Side-chain changes in a minibinder against a Thermodesulfovibrio aggregans nucleotidyltransferase domain protein

The starting design was a 65-residue, three-helix minibinder set against a polymerase beta nucleotidyltransferase domain-containing protein from Thermodesulfovibrio aggregans. All structures and effects on binding described here were computed, and none was measured.

Target sequence: MKKMIVLEEIIEKIPAELAPNDIPTEIEAIYLYGSILKGKLRTESDIDIAILPNHRVDEMKALELISKIESVFTKIFKKFGISNEVSVLNMRSKYVSIELLHNIILNGVCIYEKSEVEHFEFKNFVIREYSDFKPFLKKFRAEKYGIIY

Starting design: QRYPLDSEQAQKFNRAAYRAIKKKKAESDGKDSSERAITRQALEELLKESDDPDFKEFLYDILNQ

Folding the sequences together gives this model.
Amino acid sequence: MKKMIVLEEIIEKIPAELAPNDIPTEIEAIYLYGSILKGKLRTESDIDIAILPNHRVDEMKALELISKIESVFTKIFKKFGISNEVSVLNMRSKYVSIELLHNIILNGVCIYEKSEVEHFEFKNFVIREYSDFKPFLKKFRAEKYGIIY
Amino acid sequence: QRYPLDSEQAQKFNRAAYRAIKKKKAESDGKDSSERAITRQALEELLKESDDPDFKEFLYDILNQ
């Protein structure tokens, strides 16, 4: 019989489940985000993980890191009886919107941090970029949909 | 200048790419191949197999950085 475990308790235990050598040195931070934080992990839903590689990692290397991190977290969640697919996002990808990054750093849970300075600098960059983007988005929505912020 | 892919489509492509890398790496376990060589092979195979021109462009950009 499967013991019921509250998702919040699992999330709190994840940092302890990471072995020192499981995380590539090129990764500065890792976040959990998305539905798992809201206690809404349906069978077909992915577990959302985001990694922050250092600024020298190219896209091909980022895919290598993502593949390794997907395997690490698949094993960790399997220990808790969770077999949902793990989806890993590269936070430095040119295809990731500033709105999504802002949501991850604001509402996500940082479960790994290699360098406090590198992580802090990235968060400040996202906050600044979002602040510039947010006035533009408000103007666009006001013009198209009549929405005032 | 070429317009970038939308974020949601790019995330789907990214997932397809790294899952192919994971599969190729598992098939190559115990071989003396570098991770970068395995990654390149996986992406090149996807590029050849795909009929989606947006996905081909996504893969091409990564392979030619």
């Amino acid at each position: 019989m499967k013991k019921m475990i509250v998702l919040e308790e699992i999330i709190e235990k994840i940092p302890a489940e990471l072995a020192p050598n499981d995380i590539p040195t090129e990764i500065e931070a890792i976040y959990l985000y998305g539905s798992i934080l809201k206690g809404k992990l349906r069978t077909e839903s992915d577990i959302d993980i985001a990694i922050l590689p250092n600024h020298r990692v190219d896209e091909m290397k980022a895919l290598e890191l993502i593949s390794k991190i997907e395997s690490v977290f698949t094993k960790i969640f399997k220990k808790f009886g969770i077999s949902n697919e793990v989806s890993v996002l590269n936070m430095r990808s040119k295809y990731v919107s500033i709105e999504l990054l802002h949501n991850i750093i604001l509402n996500g849970v940082c479960i790994y941090e290699k360098s406090e300075v590198e992580h802090f600098e990235f968060k400040n960059f996202v906050i600044r970029e979002y602040s510039d983007f947010k006035p533009f988005l408000k103007k666009f929505r006001a013009e198209k949909y009549g929405i005032i912020y | 200048q070429r317009y970038p892919l939308d974020s949601e489509q790019a995330q789907k492509f990214n997932r397809a790419a790294y899952r192919a890398i994971k599969k190729k790496k598992a098939e190559s376990d115990g071989k003396d191949s570098s991770e970068r060589a395995i990654t390149r092979q996986a992406l090149e195979e996807l590029l050849k197999e795909s009929d989606d021109p947006d996905f081909k462009e996504f893969l091409y950009d990564i392979l030619n950085q």

The binder sat around the target helix that carries Met60, Leu63 and Glu70. Binder helix 1 ran past the target's Leu63, Ile66 and Glu70 and reached the strand holding Val86 and Val88. Helix 2 faced the target's Asp58, Met60 and Glu64, while Ile62 of helix 3 lay against the target's Glu59, Met60 and Leu63. On a separate target loop, Tyr95 was surrounded by the binder's Leu5, Ser7, Ala10 and Phe58. Each mutant was made from the best design so far and compared with it, and every change was in the binder.

Mutant 1. Ile21→Val, in helix 1, was predicted to impair binding severely. Ile21 had rested against the target's Leu63, and with valine no reliable binding arrangement emerged. Valine is also branched and nonpolar but is one carbon shorter, so the contact may have depended on the full reach of isoleucine. The change was dropped.

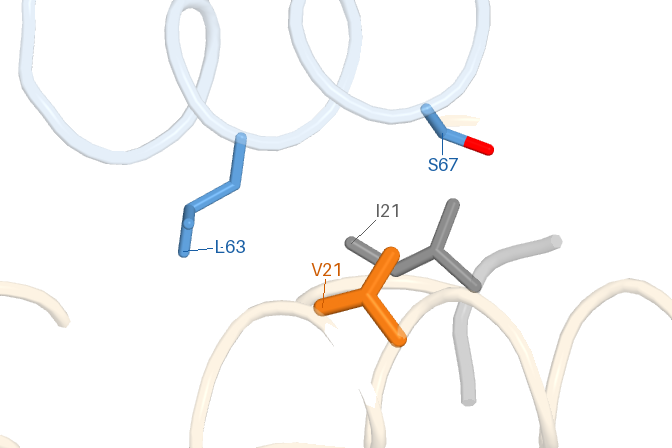
Ile21→Val beside target Leu63 and Ser67, with the old side chain gray, the new one orange and the target's residues blue. Dashes in these pictures mark polar contacts in a single prediction; the text follows the consensus of the predictions, so the two can differ.

Mutant 2. With Arg36→His in helix 2 and Phe58→Gln in helix 3, computed binding went down sharply. Arg36 had formed a salt bridge with the target's Asp58 and lain along its Met60, and Phe58 had leaned on the target's Tyr95. The mutant could not be placed with confidence. Histidine is shorter than arginine and mostly uncharged, and glutamine lacks an aromatic face, so either loss could have been responsible. Neither change was kept.

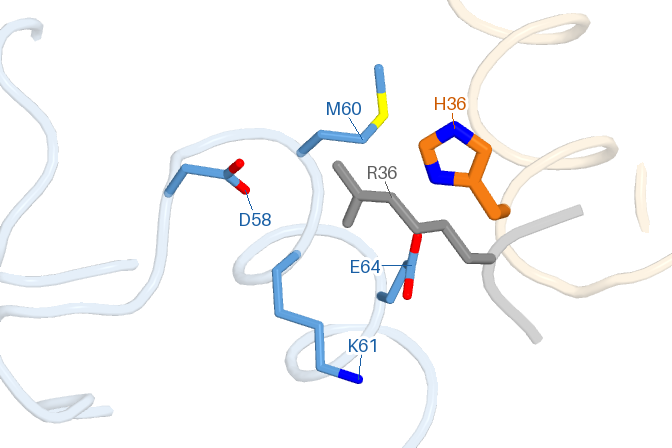
Arg36→His with target Asp58, Met60, Lys61 and Glu64.

Mutant 3. Gln11→Asn and Tyr18→His in helix 1, with Glu35→Asp in helix 2, were computed to be strongly unfavorable. Tyr18 had the most to lose: its ring lay against the target's Ile66 and Glu70, and it hydrogen-bonded to the backbone of target Val86 and Val88. Histidine is probably too short to do both. Gln11 had only grazed the target's Leu89 and Leu100, and Glu35 had sat near the like charge of target Glu64. The mutant's position was too uncertain to analyze, and its changes could not be judged separately. All were discarded.

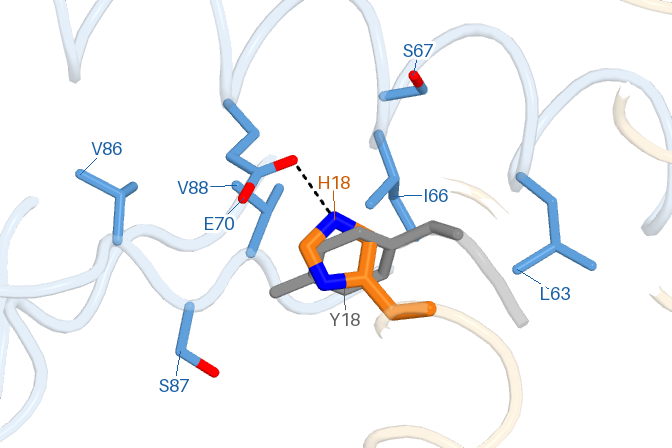
Tyr18→His among target Leu63, Ile66, Ser67, Glu70, Val86, Ser87 and Val88.

Mutant 4. Arg15→Val and Lys22→His in helix 1, together with Arg36→Tyr in helix 2, were predicted to destabilize the complex greatly. Lys22 had paired with the target's Glu70 and Arg36 with its Asp58, while Arg15 had been at the fringe of target Asp46 and Ser87. No dependable model of the new complex was obtained. Removing so much positive charge opposite acidic residues was a plausible cause, though no single position could be blamed. The starting design stayed in place.

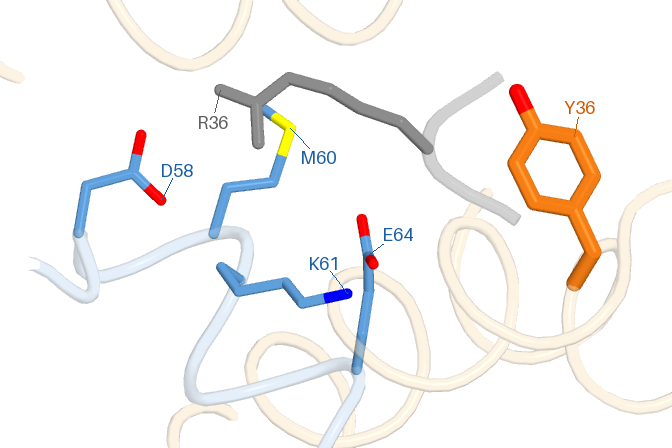
Arg36→Tyr, with the mutant overlaid on the earlier design's pose, near target Asp58, Met60, Lys61 and Glu64.

Mutant 5. Predicted affinity decreased steeply with Asn14→Arg in helix 1. Asn14 had made only faint contact with the target's Leu63, Ile66 and Val88, and the arginine mutant had no well-defined placement. These neighbors are all nonpolar, so the likely difficulty was burying a large charged group with no acid to pair with it. Arginine was not retained.

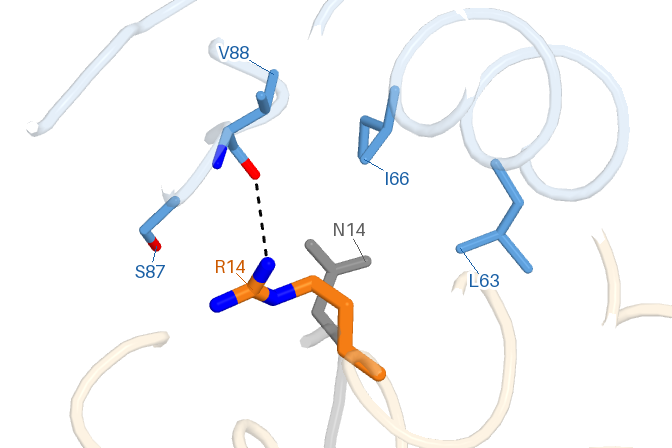
Asn14→Arg with target Leu63, Ile66, Ser87 and Val88.

Mutant 6. Asn14→Met, Leu43→Tyr and Leu63→Glu, one in each helix, were predicted to impair binding heavily. Leu43 had nestled against the target's Leu63, Asn14 had brushed that same residue, and the binder's own Leu63 had just reached the target's Met60. Again the model did not settle on a trustworthy arrangement. Tyrosine may have crowded the nonpolar contact, or glutamate may have sat badly near this partly acidic face, but the effects could not be separated. The mutant was set aside.

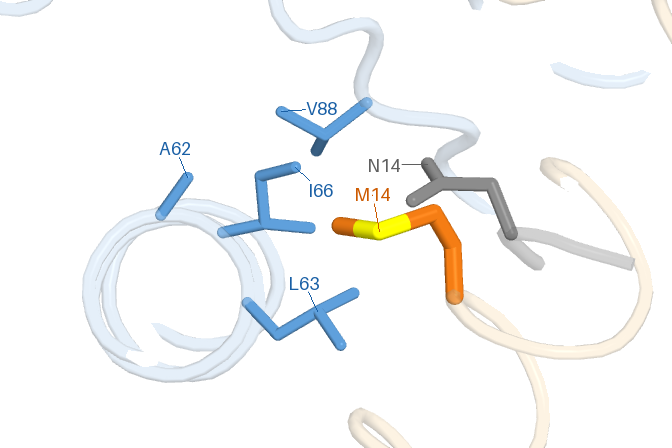
Asn14→Met, with the mutant overlaid on the earlier design's pose, near target Ala62, Leu63, Ile66 and Val88.

Mutant 7. Computed binding went up with Ser7→Asp, near the start of helix 1. Serine had hydrogen-bonded to the backbone of the target's Tyr95. Aspartate instead bonded to both the backbone and the side chain of target Ser97 and touched Leu100. A carboxylate can accept hydrogen bonds from an amide and a hydroxyl at once, which probably fastened this end of the helix more firmly. This became the best design so far.

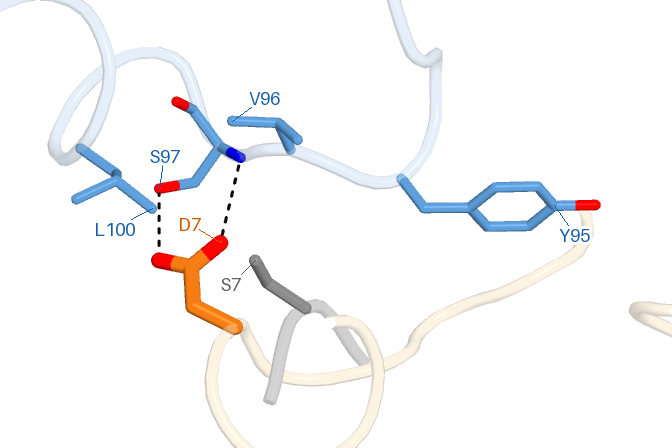
Ser7→Asp beside target Tyr95, Val96, Ser97 and Leu100.

Mutant 8. Gln11→Lys and Asn14→Met, both in helix 1, were predicted to stabilize the complex. In the Asp7 design, Gln11 had touched the target's Leu89 and Asn14 had hydrogen-bonded to the backbone of target Val88. Lys11 kept the Leu89 contact and added a salt bridge to the target's Asp48, while Met14 gave up the hydrogen bond and settled against Leu89. The binder also lost hydrogen bonds from Arg15 to target Ser87 and from Tyr18 to the Val88 backbone. The charge pair and nonpolar contact apparently outweighed these losses, although neither change could be credited alone. Methionine's presence here suggested that it had not been the main problem in mutant 6. Both changes were carried forward.

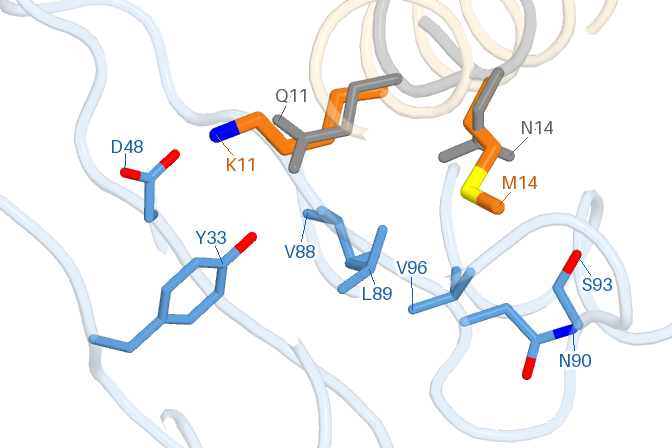
Asn14→Met and Gln11→Lys with target Tyr33, Asp48, Val88, Leu89, Asn90, Ser93 and Val96.

Mutant 9. Lys25→Arg, late in helix 1, left predicted affinity essentially unchanged. Lysine had only skimmed the target's Lys68, whereas arginine hydrogen-bonded to target Ser67. A hydrogen bond at the rim of an interface competes with water, which may be why it added so little. Lys25 stayed.

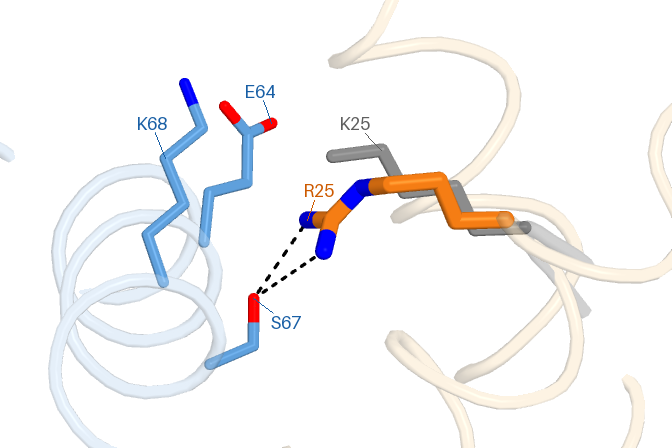
Lys25→Arg near target Glu64, Ser67 and Lys68.

Mutant 10. Arg15→Lys, in helix 1, was computed to be neutral. Arginine had formed a salt bridge with the target's Asp46, and lysine paired with both Asp46 and Glu85. Either positive side chain seemed to satisfy this acidic patch, and Arg15 was retained.

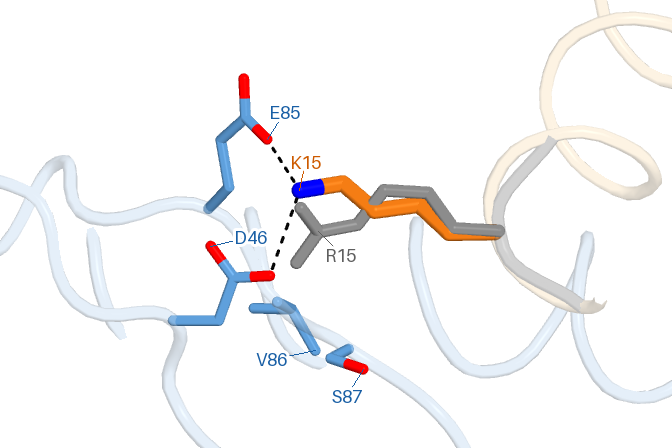
Arg15→Lys with target Asp46, Glu85, Val86 and Ser87.

Mutant 11. Computed binding held steady with Glu35→Asp in helix 2. Both acids formed a salt bridge with the target's Lys68 while sitting close to its negatively charged Glu64, so shortening the side chain preserved the same mix of attraction and repulsion. The binder's Lys25 also came near the like charge of Lys68. The change was not adopted, but its neutrality here made it a less likely cause of the loss in mutant 3.

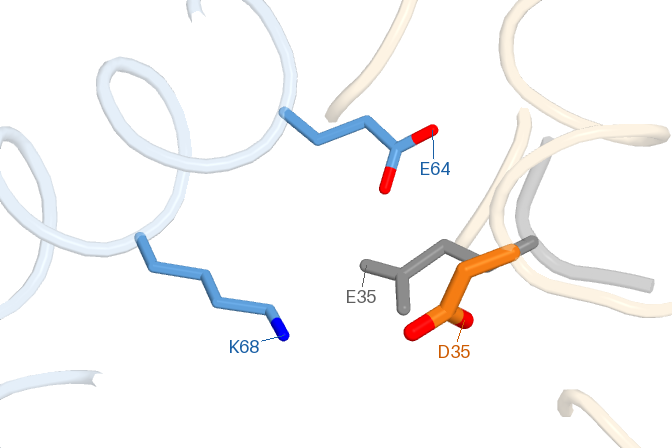
Glu35→Asp next to target Glu64 and Lys68.

Mutant 12. Ser28→Val in helix 1, Glu35→Asp in helix 2 and Asp54→Leu in helix 3 were predicted neither to improve nor to impair binding appreciably. Positions 28 and 54 had no lasting contact with the target before or after, so the new nonpolar side chains had no partner there. Asp35 and Lys25 behaved as in mutant 11. None of the changes was kept.

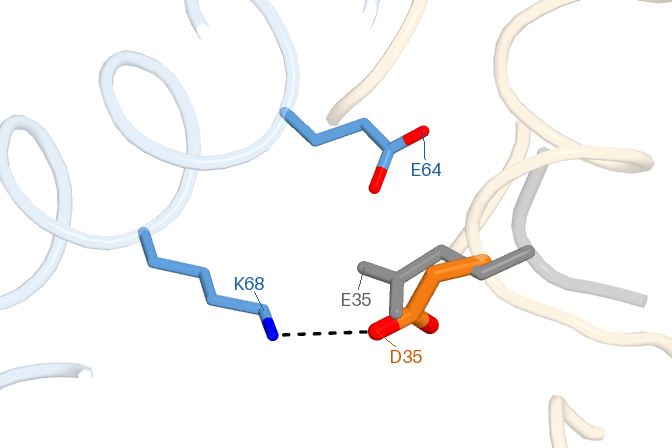
Glu35→Asp in the combined mutant, with target Glu64 and Lys68.

Mutant 13. Predicted affinity stayed about level with Arg2→Tyr in the N-terminal loop and Glu35→Gln in helix 2. Arg2 had hydrogen-bonded to the backbone of the target's Val96, whereas tyrosine found no regular partner. Gln35 lost both the salt bridge to target Lys68 and the repulsion from target Glu64, with which it kept only a glancing contact. Those effects may have canceled, and the Arg2 bond appeared dispensable. The best design so far was unchanged.

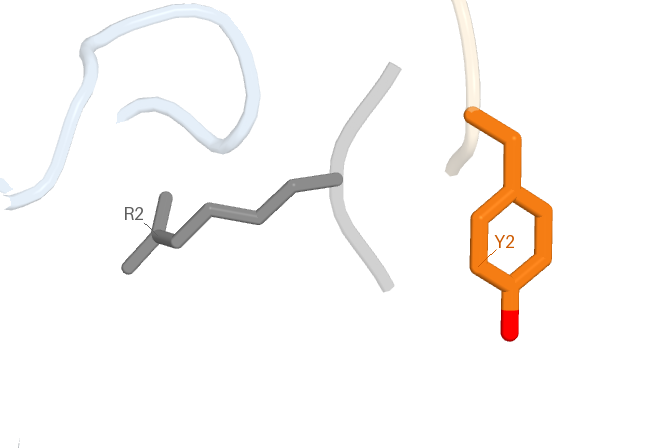
Arg2→Tyr, with the old binder overlaid on the new pose and no target residue near enough to be drawn.

Mutant 14. Tyr3→Leu, in the N-terminal loop, made no real difference to computed binding. Tyrosine had lain against the target's Lys94 and Tyr95, and leucine made no persistent contact. The ring evidently contributed little, perhaps because the chain end was mobile. This mutant was not taken further.

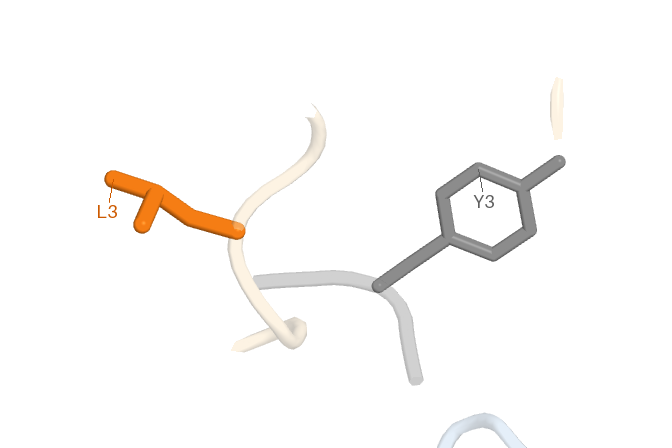
Tyr3→Leu, with the old binder overlaid on the new pose and no target residue within drawing range.

Mutant 15. Tyr3→Leu and Asp6→Thr in the N-terminal loop, with Phe58→Tyr in helix 3, were predicted to improve binding. Leu3 now touched the target's Tyr95, though not the Lys94 that Tyr3 had also reached. Tyr58 lay against Tyr95 as phenylalanine had, and position 6 remained away from the target. Elsewhere, the binder's Met14 gained contact with target Asn90, and Lys25 approached the like charge of target Lys68. Since Leu3 alone had been neutral, the gain probably required Thr6, Tyr58 or the combination, but the contacts did not clearly explain it. All three changes were carried forward.

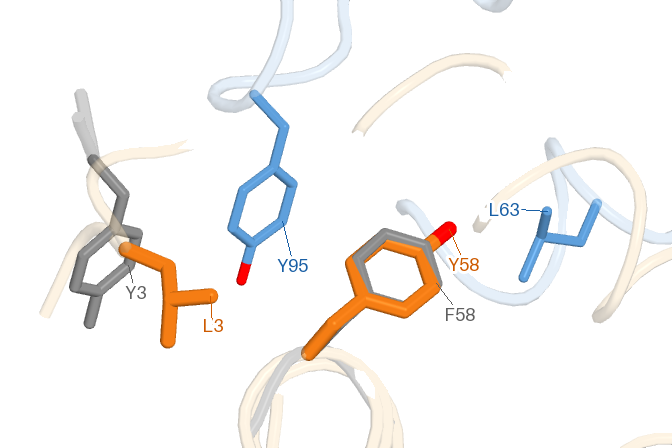
Tyr3→Leu and Phe58→Tyr with target Leu63 and Tyr95.

Mutant 16. Lys22→Ala, in helix 1, was predicted to leave the complex about as stable as before. Lysine had formed a salt bridge with the target's Glu70 and a hydrogen bond with its Ser71, while alanine merely brushed target Ser67. The binder's Tyr18 gained contact with target Val88, and Leu43 lost contact with target Leu63. The salt bridge thus seemed less important than it looked, possibly because it was exposed to water. Lys22 remained.

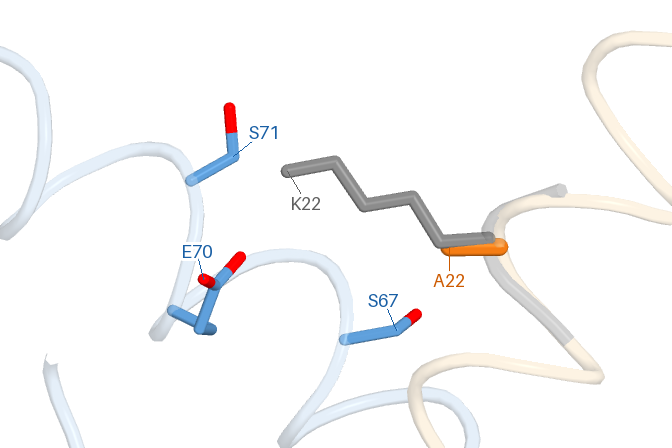
Lys22→Ala near target Ser67, Glu70 and Ser71.

Mutant 17. Lys25→Arg, made this time on the design from mutant 15, was computed to be neither favorable nor unfavorable. Lysine had been close to the positive charge of the target's Lys68. Arginine lay alongside Lys68 and hydrogen-bonded to target Ser67. As in mutant 9, the added contact brought no clear predicted benefit, and the change was left out.

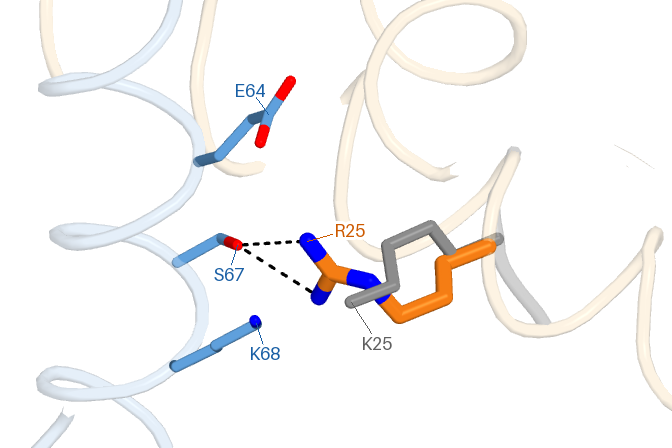
Lys25→Arg in the later design, with target Glu64, Ser67 and Lys68.

The best design overall was mutant 15, which carried Tyr3→Leu, Asp6→Thr, Ser7→Asp, Gln11→Lys, Asn14→Met and Phe58→Tyr. Its predicted binding was far better than that of the starting design, and its interface was modeled with confidence.

Final design: QRLPLTDEQAKKFMRAAYRAIKKKKAESDGKDSSERAITRQALEELLKESDDPDFKEYLYDILNQ

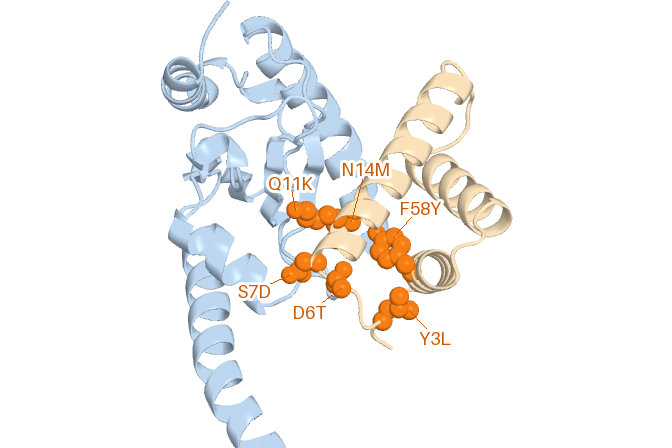
The final complex, with the target pale blue, the binder pale orange and the side chains that differ from the start shown as orange spheres.

For this target, the predictions favored a close-fitting nonpolar center around its Met60 and Leu63, supplied by the binder's Met14, Ala17, Ile21, Leu43 and Ile62. Position 21 preferred isoleucine to valine, and uncharged methionine at 14 also reached the target's Leu89 and Asn90. Binder Tyr18 spanned the target's helix and strand, and Arg36 paired with target Asp58. Both looked worth preserving, though they were replaced only alongside other changes.

At the target's Tyr95 loop, the predictions favored aspartate at binder position 7 to bond with Ser97, and an aromatic ring at 58 to enclose Tyr95 together with Leu5 and Ala10. Positive side chains suited the nearby acids, with Lys11 facing target Asp48 and either arginine or lysine at 15 facing target Asp46 and Glu85. The changes tried at binder positions 2, 25, 28, 35 and 54, and alanine at 22, had little computed effect. The predictions argued against shortening Ile21 or placing arginine at 14 and, less certainly, against crowding position 43 or removing the side chains of Tyr18, Arg36 and the aromatic residue at 58.